Mutating a minibinder against a beta-lactamase-like protein

The target is a beta-lactamase-like protein from leotiomyceta, possibly a single domain of it: MCFILEEENAMFTGDNILGHGTSAVEELGIYMSSLRAMESHNCTRGYPAHGDVIQDLPAKISAELAQKTRRERQVLQTLEKFKAEQKGRGRTKASSMTVRDLVTLMHGNELDEEVRKLALEPFIEEVLRKLAGDGRVAFELRGGEKKWFQV

The starting binder: MSRKELLNLLRETLDNYPNSFEGAKTIEEAYEAFRRVFEKRGVKVTDREILLMAMGYYYWYIA

Every structure and outcome here comes from prediction, not from measurement.

1. Q: Binder Tyr59 rests against target His107, Leu111 and Leu120, and its backbone hydrogen-bonds to Arg71. What does leucine in its place do? A: The mutation is computed to be unfavorable. Leucine keeps the backbone bond and Leu120, but seems too short to reach the other two.

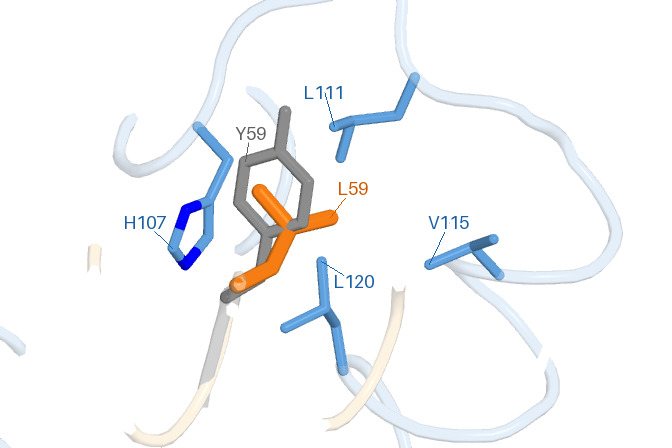
Leucine (orange, new) in place of Tyr59 (gray, old), with target His107, Leu111 and Leu120 in blue. Each close-up shows one of several predicted models, with close polar atoms joined by dashes; the discussion ignores those that don't recur across predictions.

2. Q: Binder Leu10 touches target Leu118, Met55 touches target Val115, and Asp15 grazes the target's His20 loop. What about tryptophan in place of Leu10, threonine in place of Asp15 and isoleucine in place of Met55? A: The calculation disfavors them. It cannot place the binder reliably, so contacts offer no explanation.

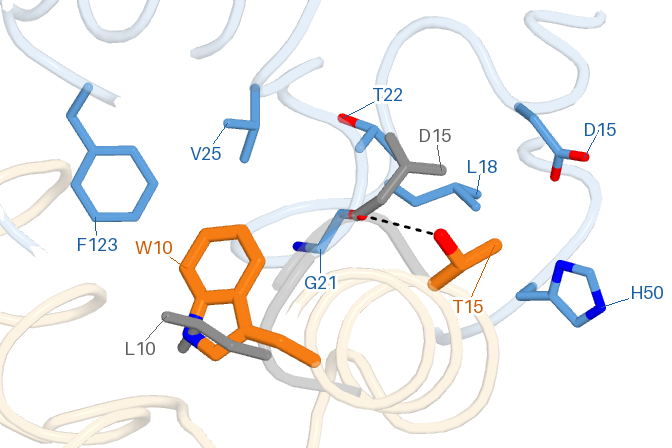
Binder Thr15 and Trp10, with target Leu18, Thr22 and Phe123.

3. Q: Binder Arg11 meets target Thr22, Met55 meets Val115, and Trp60 lies against Lys68, Arg71, Phe123, Ile124 and Val127. How do asparagine, leucine and threonine fare in their respective places? A: This variant is computed to be unfavorable. Asn11 touches target Gly21, and Leu55 keeps Val115. Thr60 hydrogen-bonds to the target's Leu120 backbone but packs only against Phe123. Losing the large ring is a plausible cause, though not an isolated one.

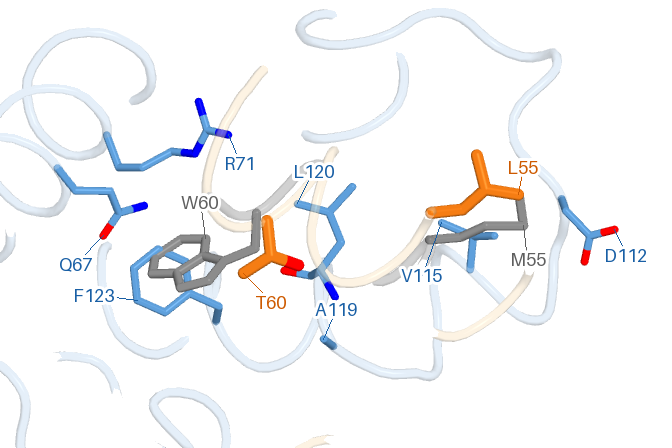
Binder Thr60 and Leu55, with target Val115, Leu120 and Phe123.

4. Q: Binder Leu6 leans on target Leu118. What follows from valine in its place? A: Valine is disfavored by the calculation. It still touches Leu118, but binder Leu10 no longer does, suggesting that the shorter, branched residue disturbs the first helix's packing.

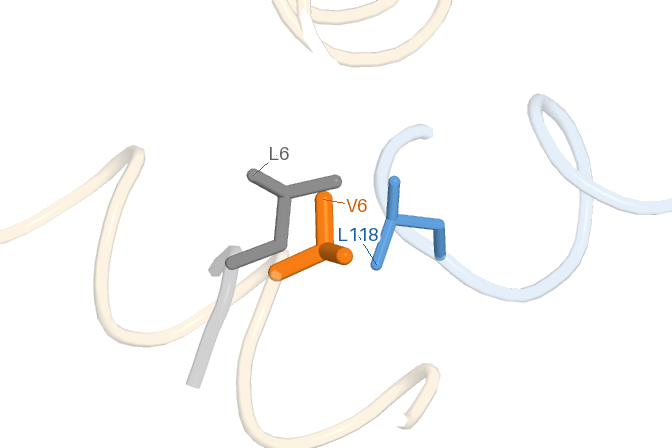
Valine in place of Leu6, with target Leu118.

5. Q: Binder Leu7 contacts target Leu118, Pro122 and Phe123, while Tyr59 and Trp60 cover the surface around target Leu120 and Ile124. What if tyrosine, glutamine and serine take their respective places? A: The result is computed to be strongly unfavorable, with no dependable binding arrangement. Trading two aromatic rings for polar groups probably removes much nonpolar packing, although Tyr7 may contribute.

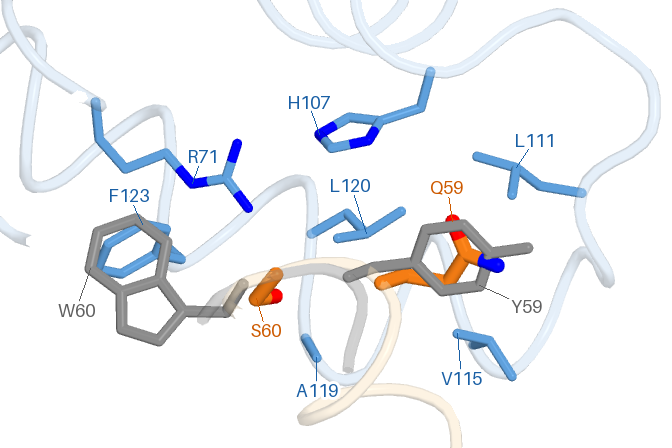
Binder Ser60 and Gln59, with target Arg71, Leu120 and Phe123.

6. Q: Binder Leu10 touches target Leu118, with Arg11 against target Thr22 and Asp15 just brushing it. How about asparagine in place of both Leu10 and Asp15, and glutamine in place of Arg11? A: The calculation disfavors this variant and leaves its placement uncertain. Making Leu10 polar may be costly, but the mutations cannot be separated.

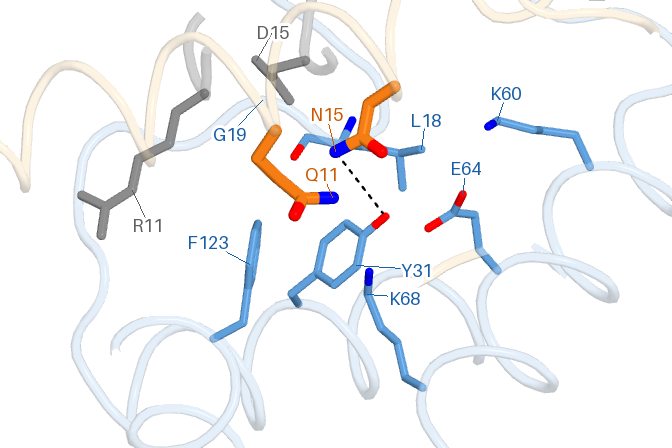
Binder Gln11 and Asn15, with target Leu18, Glu64 and Phe123.

7. Q: Binder Met55, on the third helix, sits against target Val115. What does lysine in its place do? A: Lysine is computed to be favorable, and this variant becomes the parent. It keeps Val115, while binder Arg48 loses its salt bridge to target Asp112. A positive charge may suit that acidic neighborhood, though these contacts alone do not explain the gain.

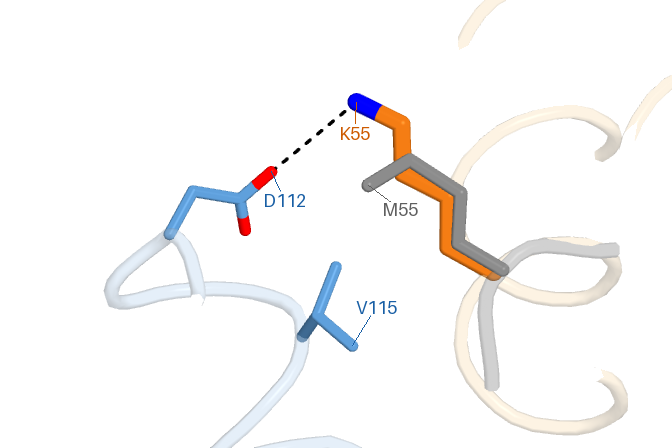
Lysine in place of Met55, with target Asp112 and Val115.

8. Q: Binder Glu22 forms a salt bridge with target Lys60, Glu29 has no lasting contact, and Leu52 touches target Glu114. What comes of lysine, aspartate and isoleucine in their respective places? A: The calculation favors the set, and all three carry forward. Lys22 and Asp29 make no stable contact, but Ile52 reaches target Glu114, Val115 and Leu118. Binder Asn16, Pro18 and Asn19 also gain contacts with target Asp52. Either the broader packing or the resettled loop could be responsible.

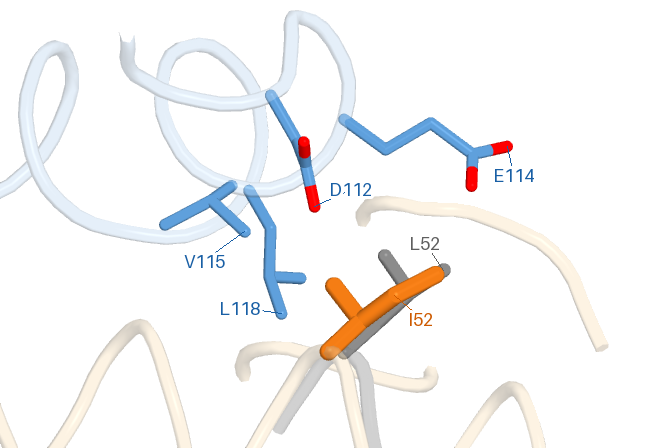
Isoleucine in place of Leu52, with target Glu114, Val115 and Leu118.

9. Q: In this parent, Leu14 and Ala54 lack persistent contacts, and Gly56 skims target Val115 and Ala119. What about valine in place of Leu14, glycine in place of Ala54 and alanine in place of Gly56? A: Together they are computed to be favorable, giving a new parent. The new residues hardly meet the target, but binder Leu7 gains target Ala119, and binder Asn19 adds a hydrogen bond to target Asp52. The benefit may be indirect, through how the helices settle.

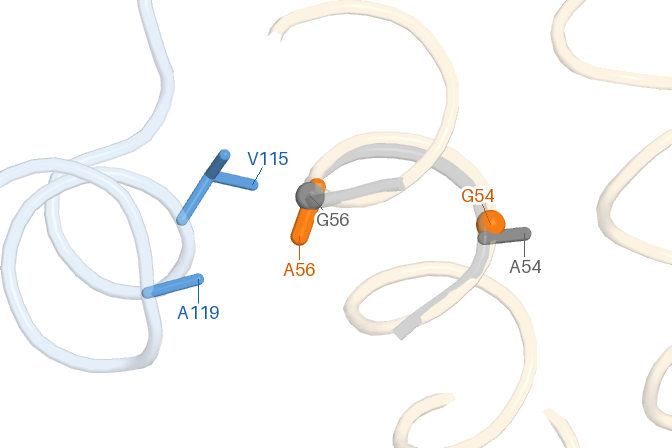
Binder Ala56 and Gly54, with target Val115 and Ala119.

10. Q: Binder Arg11 now lies along target Val25 and Phe123 and pairs with Glu126. How does tryptophan in its place fare? A: It is disfavored by the calculation. The ring keeps both nonpolar partners and adds target Gly21, but cannot form the salt bridge, which likely matters more than the added bulk.

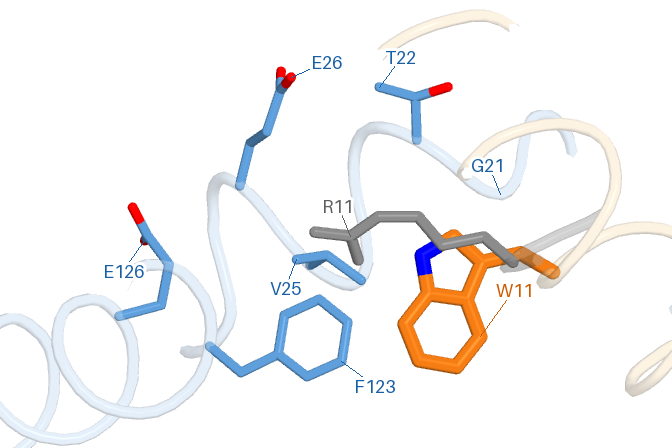
Tryptophan in place of Arg11, with target Val25, Phe123 and Glu126.

11. Q: Binder Asp15 touches target Leu18 and Gly19 near the like-charged Glu64. Binder Glu49 has no regular partner, and Ile52 spans target Glu114, Val115 and Leu118. What if asparagine, glutamine and leucine take their respective places? A: The variant is computed to be about neutral, so the parent stays. Asn15 keeps Leu18, Gln49 remains free, and Leu52 matches isoleucine's contacts. Any relief of repulsion may be offset by binder Asn16 losing its hydrogen bond to target His50.

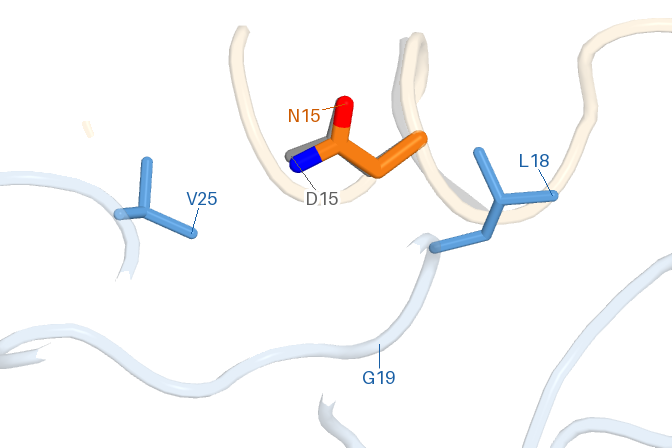
Asparagine in place of binder Asp15, with target Leu18, Gly19 and Val25.

12. Q: Binder Leu7 contacts target Ala119, Pro122 and Phe123, Glu12 grazes target His50, and Asn19 hydrogen-bonds to target Asp52. What do phenylalanine, lysine and glutamine do in their respective places? A: The calculation disfavors them. Phe7 adds target Leu118 and Lys12 brushes Thr22, but Gln19 lets go of Asp52, and binder Asn16 leaves His50. The longer amide may fit this loop poorly, though it is not tested alone.

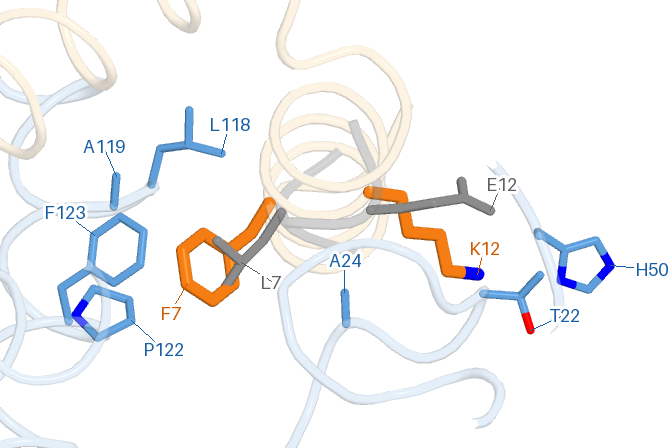
Binder Phe7 and Lys12, with target Thr22, His50, Leu118 and Phe123.

13. Q: Binder Lys4 pairs with target Glu26, Ile52 packs around target Val115, and Tyr59 meets target Leu111 and Leu120. How about arginine, phenylalanine and tryptophan in their respective places? A: The calculation finds little difference, and the parent is kept. Phe52 adds target Ala119 and Trp59 reaches His107, while Arg4 loses the salt bridge. Gains and losses may cancel.

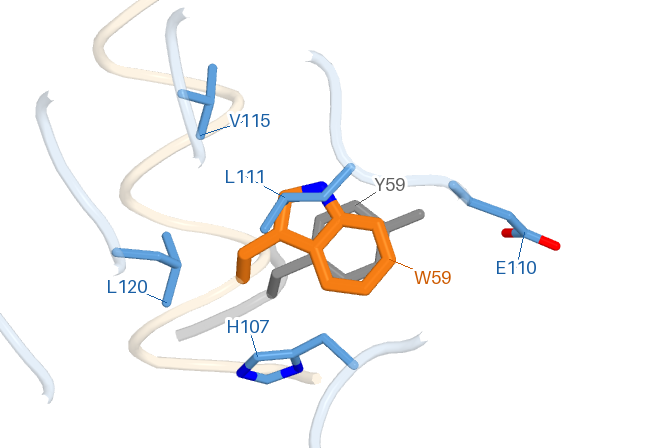
Tryptophan in place of Tyr59, with target His107, Leu111 and Leu120.

14. Q: Binder Glu12 skims target His50, Asp15 touches target Leu18 and Gly19, and Pro18 rests on target Asp52. What about methionine in place of both Glu12 and Pro18, and glutamate in place of Asp15? A: This is computed to be unfavorable. Met12 finds no lasting partner, Glu15 stays near target Glu64, and Met18 meets target Lys60 instead of Asp52. Removing proline may loosen the loop, among other possible causes.

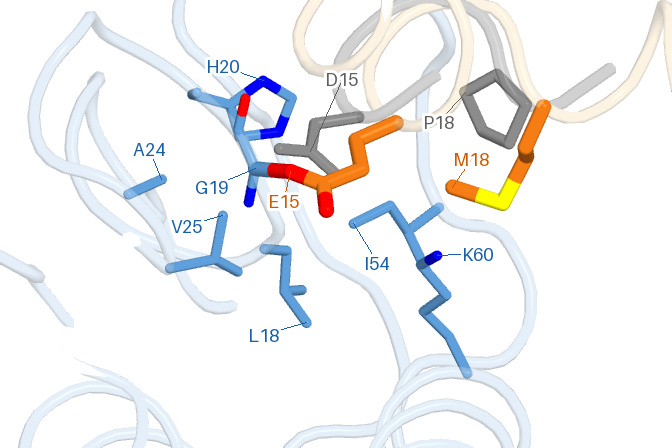
Binder Glu15 and Met18, with target Leu18, Gly19 and Lys60.

15. Q: Binder Asp15 sits by target Leu18 and Gly19, Tyr61 touches target Gln67, and the Ala63 backbone bonds to target Arg70. What follows from glutamate, glutamine and tyrosine in their respective places? A: The calculation strongly disfavors them. The binder shifts: Glu15 approaches the target's own Asp15, Gln61 meets target Gly21 and Thr22, and Tyr63 reaches target His107. Binder Arg11 loses target Phe123 and Glu126, so the displacement may be the cost.

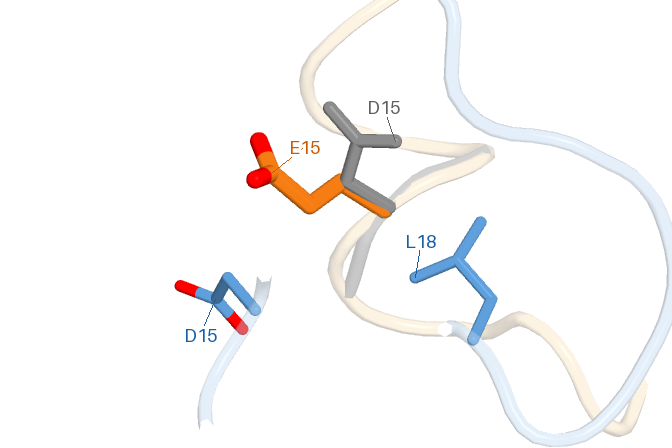
Glutamate in place of binder Asp15, with target Asp15 and Leu18 and the parent overlaid on the new pose.

16. Q: Binder Leu7 lies against target Ala119, Pro122 and Phe123, Tyr61 meets target Gln67, and Ile62 grazes target Arg70. How do alanine, phenylalanine and tryptophan fare in their respective places? A: They are computed to be strongly unfavorable. Ala7 touches only target Leu118, Phe61 keeps Gln67, and Trp62 adds little contact. Lost packing at position 7 is a likely contributor, though not separated from the others.

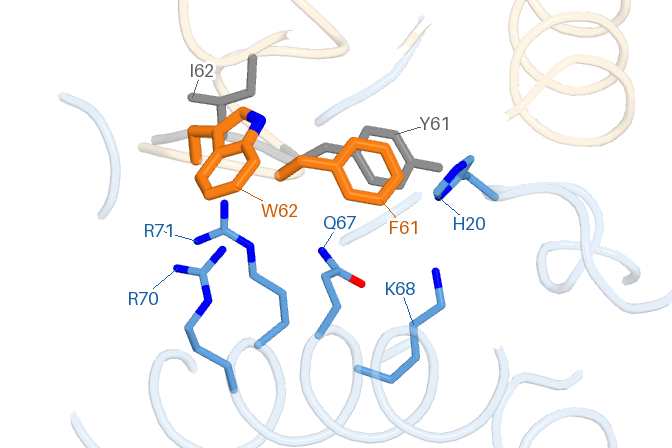
Binder Phe61 and Trp62, with target Gln67, Arg70 and Arg71.

The best design is variant 9, computed to be far more favorable than the start. It carries Val14, Lys22, Asp29, Ile52, Gly54, Lys55 and Ala56: MSRKELLNLLRETVDNYPNSFKGAKTIEDAYEAFRRVFEKRGVKVTDREILIMGKAYYYWYIA

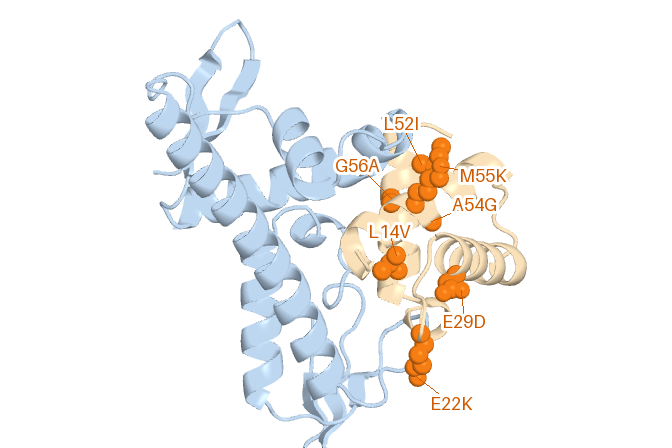
The final complex, with the target pale blue, the binder pale orange and the mutated side chains as orange spheres.

What does this target want? The predictions favor nonpolar cover from target Leu111 to Val127, supplied by binder leucines at 6 and 7, a hydrophobic residue at 52, and aromatic rings at 59 and 60. Around that patch they favor positive charges: in the final model, binder Lys4, Arg11 and Lys55 pair with target Glu26, Glu126 and Asp112, respectively. Binder Asn16, Pro18 and Asn19 hold the target loop from His50 to Asp52.

The predictions argue against shrinking binder Leu6 or Tyr59, or trading the charge of Arg11 for bulk. Less directly, since those mutations come in groups, they also discourage small or polar residues at 7, 10 and 60, glutamate at 15, and replacing Pro18 or Asn19.